Designing a minibinder against a sponge protein

The target is the SMP-30/Gluconolactonase/LRE-like region domain-containing protein of Amphimedon queenslandica.

Target sequence: MSTDGKGNILVADYNNNRVQIFKEDGTFVQVIQCDGKATDVAVDNEGKIHVTIQSQHHVQVFSSDGKTHLDTYNNPAGNFNTPNGIAIDDEGYIFISCNNGYLHVLSPDRKEVKLISGLSNLWGVALDKDGYIYVAEYGNNL

Starting binder sequence: REYPVERFIVVEEKTVNVDGNEYFALIFRSESGKKKLALFASPDGTVFSAAFFFDGELVFRVRLSPNTSIPDAFRELLREFRLRQ

Computed backbone of the complex, before any changes:
Amino acid sequence: MSTDGKGNILVADYNNNRVQIFKEDGTFVQVIQCDGKATDVAVDNEGKIHVTIQSQHHVQVFSSDGKTHLDTYNNPAGNFNTPNGIAIDDEGYIFISCNNGYLHVLSPDRKEVKLISGLSNLWGVALDKDGYIYVAEYGNNL
Amino acid sequence: REYPVERFIVVEEKTVNVDGNEYFALIFRSESGKKKLALFASPDGTVFSAAFFFDGELVFRVRLSPNTSIPDAFRELLREFRLRQ
Repeated sequence: MSTDGKGNILVADYNNNRVQIFKEDGTFVQVIQCDGKATDVAVDNEGKIHVTIQSQHHVQVFSSDGKTHLDTYNNPAGNFNTPNGIAIDDEGYIFISCNNGYLHVLSPDRKEVKLISGLSNLWGVALDKDGYIYVAEYGNNL
Repeated sequence: REYPVERFIVVEEKTVNVDGNEYFALIFRSESGKKKLALFASPDGTVFSAAFFFDGELVFRVRLSPNTSIPDAFRELLREFRLRQ
């Protein structure tokens, strides 16, 4: 669940390959059709909507109104597998947590500036105002 | 730029019975062991409540909307933690 700064709530709907957009009062606004299992959604500093697509191992980017598919990206290093979570900070850095235990940090221009490994089955990522990154791990972790 | 990461690792799954209803709890601990997150789920895997503990003591709970997923519950709990700092 994420917000777009205009009072809209964006919800990844995993089983239906879509993102649903509601107003804060619960009024339905629209659906964004995705090309696979959507796990998470974040809005960047330009208002564009980034959706992690677990089954396709990439992120889809949509216009701020959700009507236009603008871009699709993954990581050239090939470790961008089963993305489960995404967060974008106020400088535009993108944090993507993956089921394979990698946390990817991308600059606003989509270059990978850090790969954090040694984790397992990441389900979520959250950022605080001081630059700390919080991740949730689930698995048989040995 | 540095990217400090705090890991919350699942350390326990257990069944909890509340008023005759069976629920599941997922317990996460931070690496330091001082922070714990407890997510309480129905048998279908949706999370309805979450709690944050520091140094063994309950600090706060959040009530979650119906059908909240585990990733969403995690995010909401950490968002509430940030607001209390």

Every structure and every verdict on binding here comes from computation, not from experiment.

1. Leu78→Lys, in the binder's helix, gives a poorer predicted binder than the starting design, which remains the baseline. The replacement puts a positive charge where there was a hydrophobic side chain. Neither sequence can be placed reliably on the target, so no contact explains the decline.

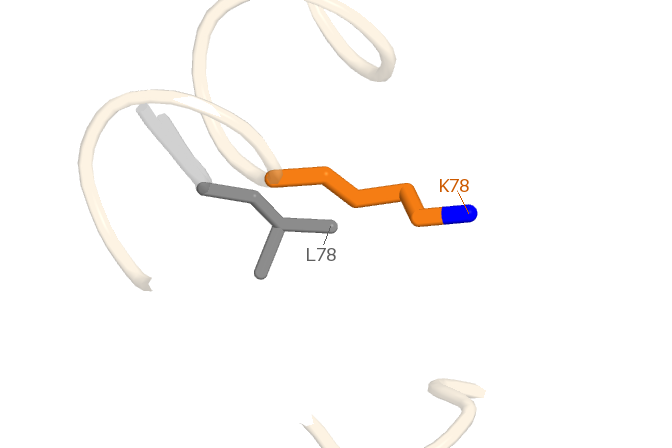
Binder replacement Leu78→Lys, with no target residue near enough to draw; close-ups show old side chains in gray, new ones in orange and target residues in blue. The close-ups each come from a single predicted structure, whose polar contacts are dashed; some don't hold up in repeat predictions, and the text doesn't count them.

2. Arg1→Lys/Tyr3→Ile/Arg82→Lys is less likely to bind, by the model. The mutant keeps the positive charges at the binder's N-terminus and in its helix, but removes an aromatic ring from the opening loop. Its position on the target is still uncertain, leaving the cause unknown.

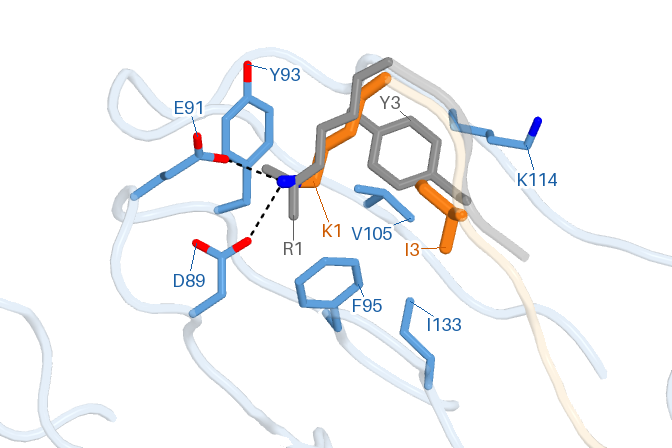
Arg1→Lys/Tyr3→Ile, with target residues including Asp89, Glu91, Tyr93 and Phe95.

3. With Pro4→Lys/Glu13→Lys/Arg75→Lys, predicted binding is about the same. Two lysines enter the binder's first strand and one enters its helix, raising the net positive charge. No dependable interface emerges, and the starting design stays as the baseline.

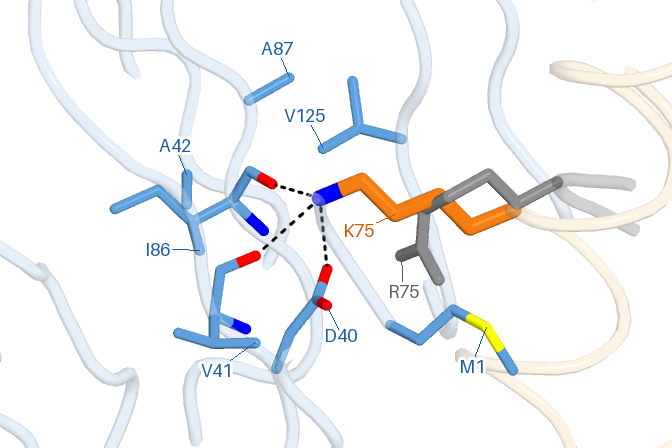
Arg75→Lys, with target residues including Asp40, Val41 and Ile86.

4. Arg1→Tyr/Phe81→Leu makes a poorer predicted binder. The binder's N-terminal residue trades its charged side chain for an aromatic one, while the helix gives up a ring for a smaller aliphatic group. Without a credible complex, neither replacement can be tied to the loss.

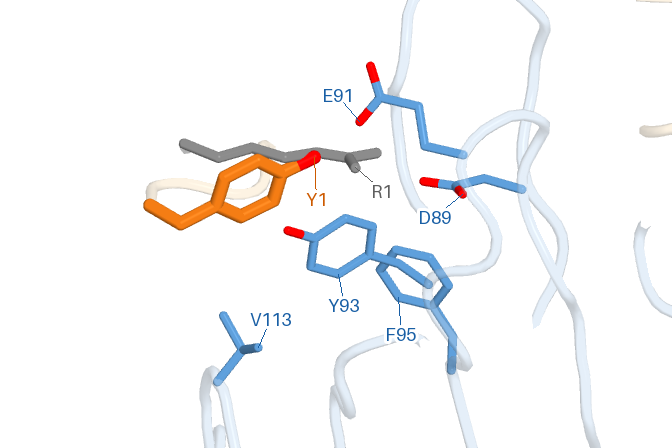
Arg1→Tyr, with target Asp89, Glu91, Tyr93, Phe95 and Val113.

5. Pro4→Arg/Arg75→Lys/Leu78→Ile is far more likely to bind, by the model, and becomes the baseline. A well-defined complex now appears. In the binder's first strand, Arg4 rests on target Tyr132 and pairs its backbone with that of target Ile133. In the helix, Lys75 forms a salt bridge with target Asp40 and a hydrogen bond to the backbone of target Ile86, while Ile78 lies against target Ala126 and Tyr134. Proline lacks a backbone NH, so its removal plausibly helps the strands pair. Yet mutant 3 also removes that proline and carries Lys75 without benefit, so the credit belongs to the combination.

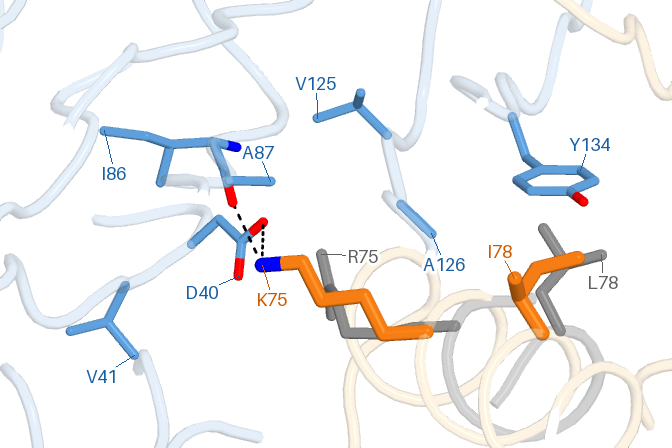
Arg75→Lys/Leu78→Ile, with target residues including Asp40, Ile86, Ala126 and Tyr134.

6. Ile9→Ala/Arg82→His yields a poorer predicted binder. In the first strand, binder Ile9 lies against target Glu137 and Asn140, whereas alanine touches target Leu142 instead. In the helix, His82 gains a hydrogen bond to target Tyr134 but gives up arginine's salt bridges to target Asp128 and Asp130. Binder Arg7 also gains a hydrogen bond to the backbone of target Gly118. Reduced packing along the strand may outweigh these additions, although neither replacement is tested alone.

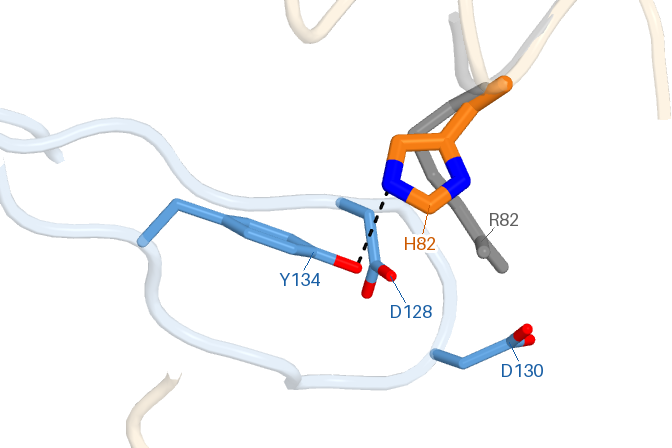
Arg82→His, with target Asp128, Asp130 and Tyr134.

7. Arg82→Asp is a better predicted binder and is carried forward. Reversing this charge in the helix sacrifices the salt bridges to target Asp128 and Asp130. In return, the aspartate engages target Lys129 through a salt bridge and hydrogen bonds involving the backbone, and binder Tyr3 gains contact with target Ile116. The hold on Lys129 appears to outweigh the repulsion from nearby Asp128. A mostly acidic stretch of target can thus suit an acidic partner when a basic residue is within reach.

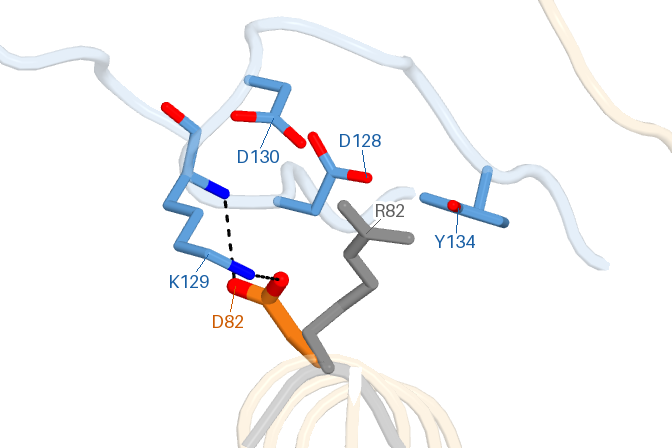
Arg82→Asp, with target Asp128, Lys129, Asp130 and Tyr134.

8. Glu6→Met/Val10→Leu/Ser65→Leu makes binding more likely, by the model, and all three replacements join the baseline. The strand positions keep their backbone pairing while reaching further: binder Met6 adds target Tyr132, and Leu10 adds target Trp123 and Leu142. In a binder loop, Ser65 only grazes target Met1, whereas leucine settles against target Met1, Ile9, Val11 and Phe22. Broader hydrophobic burial probably compensates for losses elsewhere, including the hydrogen bond from binder Glu13 to target Tyr138, but each replacement's share is unknown.

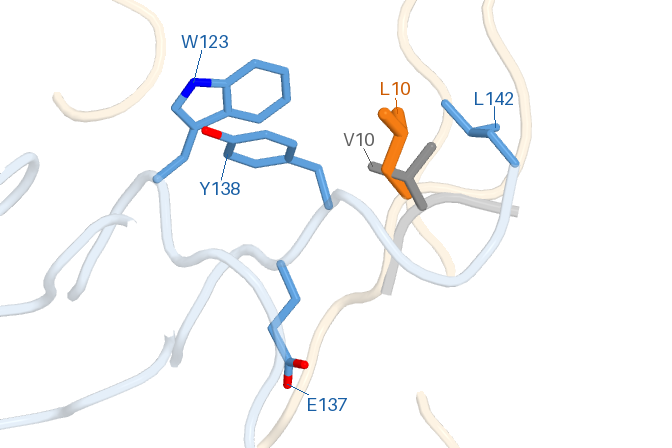
Val10→Leu, with target Trp123, Glu137, Tyr138 and Leu142.

9. Glu2→Tyr leaves predicted binding essentially unchanged and is not kept. Neither side chain makes a lasting contact with the target from this position in the binder's opening loop, which probably explains why such different chemistry matters so little.

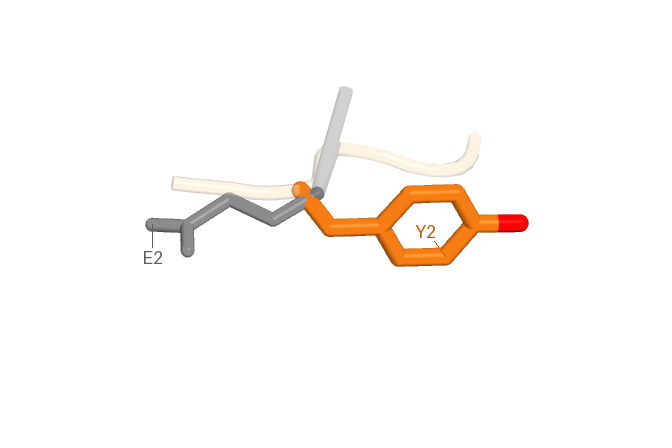
Glu2→Tyr, with no target residue near enough to draw.

10. Arg7→Phe/Ile70→Thr/Asp82→Ser produces a far poorer predicted binder, one that no longer docks in a dependable way. In the baseline, strand residue Arg7 forms a salt bridge with target Glu137, while helix residues Ile70 and Asp82 engage target Trp123 and Lys129, respectively. Phenylalanine and serine cannot form salt bridges, and threonine offers tryptophan less nonpolar surface. Weakening the strand and helix together is a likely cause.

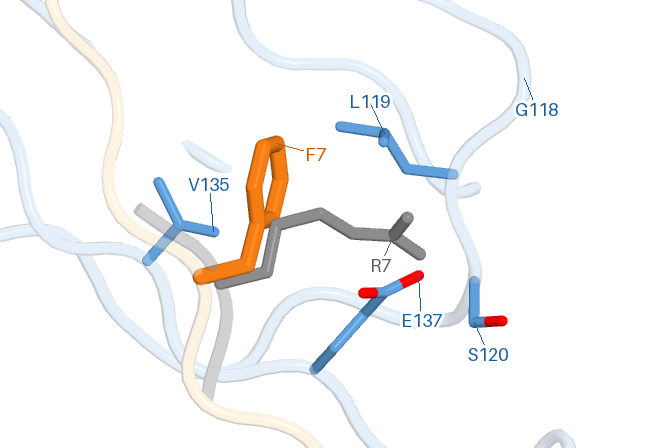
Arg7→Phe, with target residues including Leu119, Val135 and Glu137.

11. The mutant Arg4→Trp/Val5→Met/Asp82→Lys is less likely to bind, by the model. Binder Trp4 still rests on target Tyr132 and adds backbone pairing with target Gly131, while Met5 exchanges target Ile133 for Leu119. Binder Lys82 abandons target Lys129 for Asp128 and Asp130, recreating the arrangement that mutant 7 improves upon. That reversal is a reasonable suspect, though the bulkier strand residues may contribute, since binder Tyr3, Met6 and Phe8 all lose some packing.

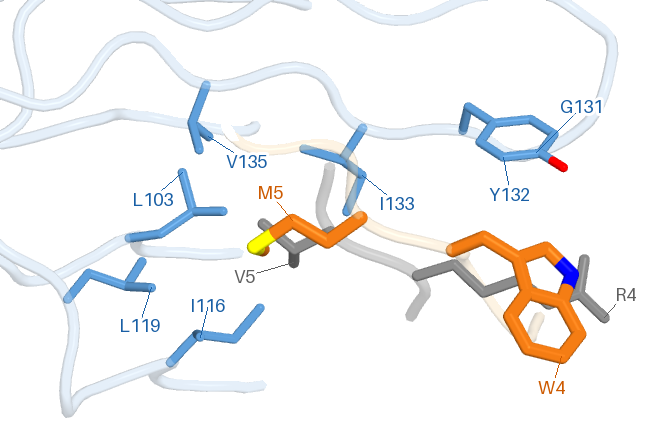
Arg4→Trp/Val5→Met, with target residues including Ile116, Leu119, Tyr132 and Ile133.

12. Val5→Arg/Leu10→Arg/Phe81→Leu is a much poorer predicted binder, with no reliable placement on the target. In the baseline strand, Val5 sits among target Ile116, Ile133 and Val135, and Leu10 among target Trp123, Tyr138 and Leu142. Burying charged arginines against these largely nonpolar patches should be costly. Helix residue Phe81 only brushes target Tyr134, but its replacement also occurs in the unfavorable mutant 4 and cannot be assumed harmless.

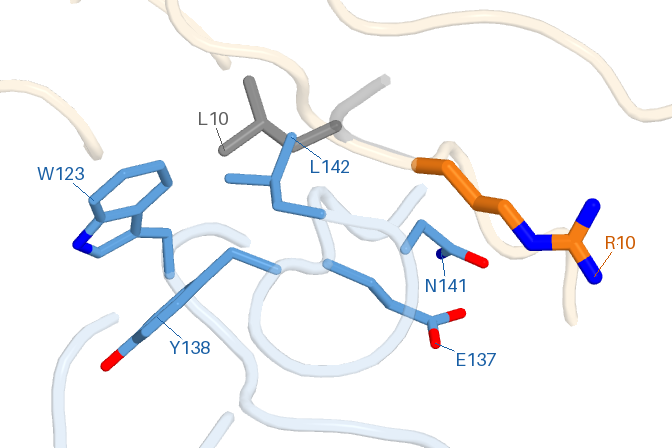
Leu10→Arg overlaid on the baseline complex, with target residues including Trp123, Tyr138 and Leu142.

13. Pro71→Ala/Asp72→Gly gives a better predicted binder and the next baseline. Both positions lie near the start of the binder's helix. Ala71 keeps proline's contact with target Asp40 but not with Gly124. Gly72 removes a negative charge close to target Asp40 and makes a backbone hydrogen bond with target Met1. Binder Leu64 and Thr68 now also meet that methionine, and Lys75 gains a hydrogen bond to target Ser2. Less repulsion and a closer fit at the target's N-terminus may explain the pair's benefit.

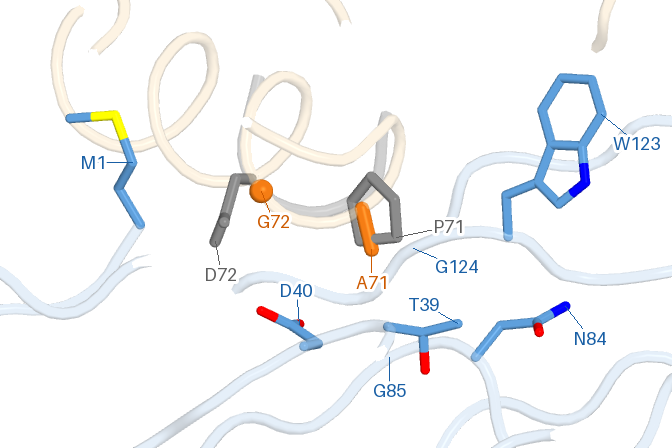
Pro71→Ala/Asp72→Gly, with target residues including Met1, Asp40 and Gly124.

14. Arg4→Phe is about as likely to bind as the baseline, by the model, and arginine stays. Phenylalanine loses the hydrogen bond to target Tyr132 but still lies against its ring and preserves the backbone pairing with target Ile133. This strand position seems to depend more on backbone and packing than on charge.

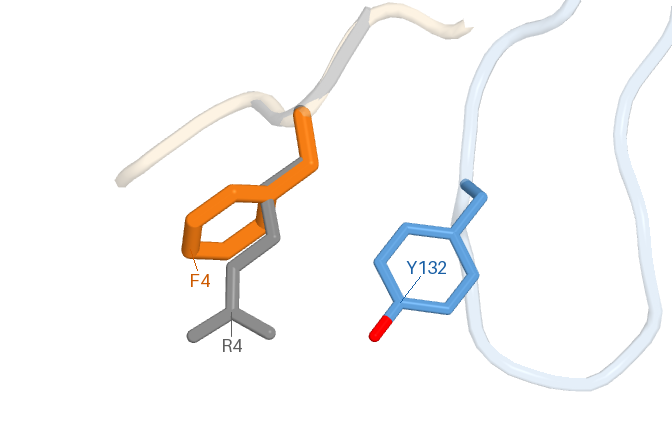
Arg4→Phe, with target Tyr132.

15. With Ala71→Glu/Phe74→His/Glu76→Asn, the design is far less likely to bind, by the model, and its placement becomes uncertain. In the baseline helix, Phe74 covers target Gly124 to Ala126 and Tyr134 to Ala136, a largely nonpolar surface that the smaller, more polar histidine probably suits poorly. Glu71 would also bring a negative charge beside target Asp40, and Asn76 shortens a side chain that touches target Met1. Their separate effects are unresolved.

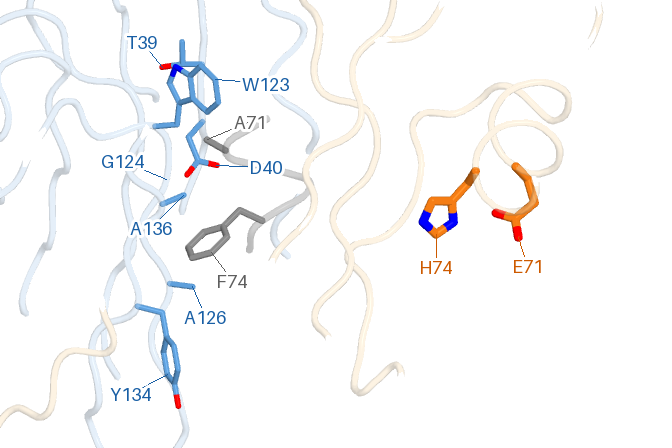
Ala71→Glu/Phe74→His overlaid on the baseline complex, with target residues including Asp40, Gly124, Ala126 and Tyr134.

16. Leu65→Met makes little difference to predicted binding, so leucine is retained. From the same binder loop, methionine covers target Met1, Ile9, Val11 and Phe22 as leucine does, and also reaches target Gly26. Either hydrophobic side chain appears sufficient for this patch.

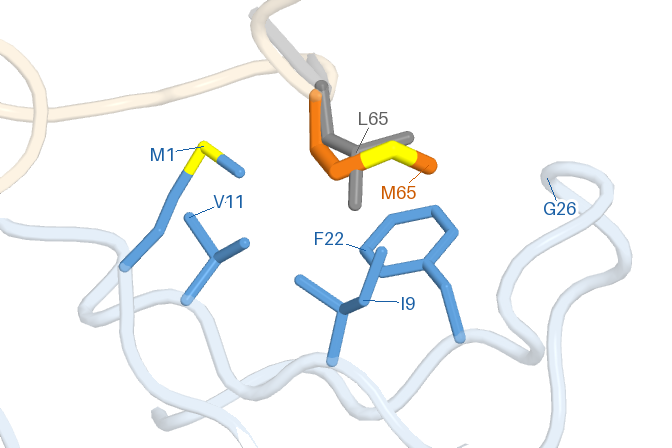
Leu65→Met, with target Met1, Ile9, Val11, Phe22 and Gly26.

17. Leu10→Tyr is neither a clearly better nor a clearly poorer predicted binder, and the baseline stands. Tyrosine preserves the strand's backbone bond to target Glu137 and its packing against target Tyr138, but loses target Trp123. Binder Ile9 also slips away from target Glu137. The retained contacts seem to be enough, with no advantage from the larger ring.

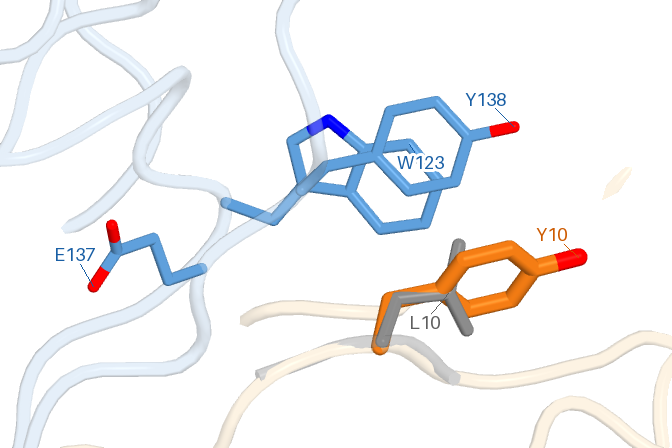
Leu10→Tyr, with target Trp123, Glu137 and Tyr138.

18. Arg4→Ser/Lys75→Phe results in a far poorer predicted binder. Binder Ser4 loses the hydrogen bond to target Tyr132 but keeps its packing and backbone pairing, much as the tolerated Phe4 does. In the helix, Phe75 only skims target Ala126, forfeiting lysine's salt bridge to target Asp40 and its hydrogen bonds to target Ser2 and the backbones of Val41 and Ile86. Losing this polar network is the likelier cause, and a new salt bridge from binder Arg84 to target Asp130 does not rescue the mutant.

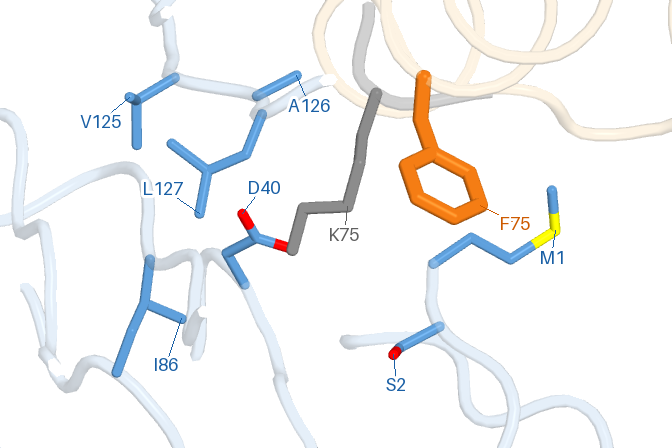
Lys75→Phe, with target residues including Ser2, Asp40, Ile86 and Ala126.

The best design overall is mutant 13, a far better predicted binder than the start, with a confidently modelled interface. It carries Pro4→Arg/Glu6→Met/Val10→Leu/Ser65→Leu/Pro71→Ala/Asp72→Gly/Arg75→Lys/Leu78→Ile/Arg82→Asp.

Final binder sequence: REYRVMRFILVEEKTVNVDGNEYFALIFRSESGKKKLALFASPDGTVFSAAFFFDGELVFRVRLLPNTSIAGAFKELIREFDLRQ

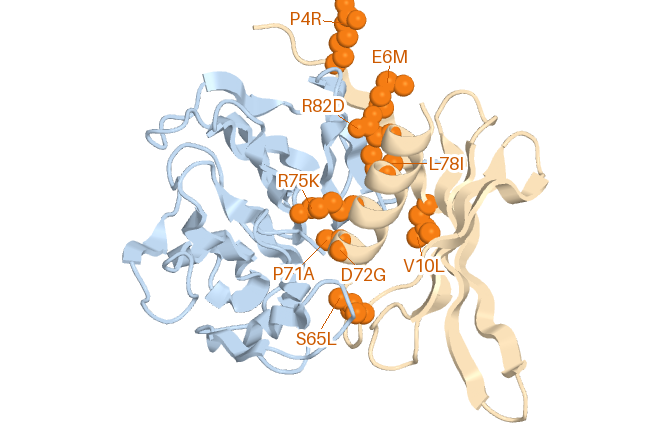
The final complex, with the target in pale blue, the binder in pale orange and side chains that differ from the start as orange spheres.

The predictions favor a binder that holds this target with both a strand and a helix. Binder positions 4, 6, 8 and 10 pair their backbones with target Ile133, Val135 and Glu137. Around that pairing, the favored design has Tyr3 and nonpolar side chains at 5, 6, 8, 9 and 10 for packing, with Arg7 opposite target Glu137. Position 2 tolerates tyrosine, as does 10, and position 4 accepts arginine or phenylalanine. Loop position 65 suits leucine or methionine.

In the binder's helix, the predictions favor hydrophobic Ile70, Phe74 and Ile78, small neutral residues at 71 and 72, Lys75 facing target Asp40, and Asp82 facing target Lys129. Of the retained replacements, only Asp82 has its benefit shown in isolation. The combined mutants suggest avoiding proline in the pairing strand, charge at 5 or 10, acids at 71 or 72, polar residues at 70 or 74, and loss of the positive charge at 7 or 75.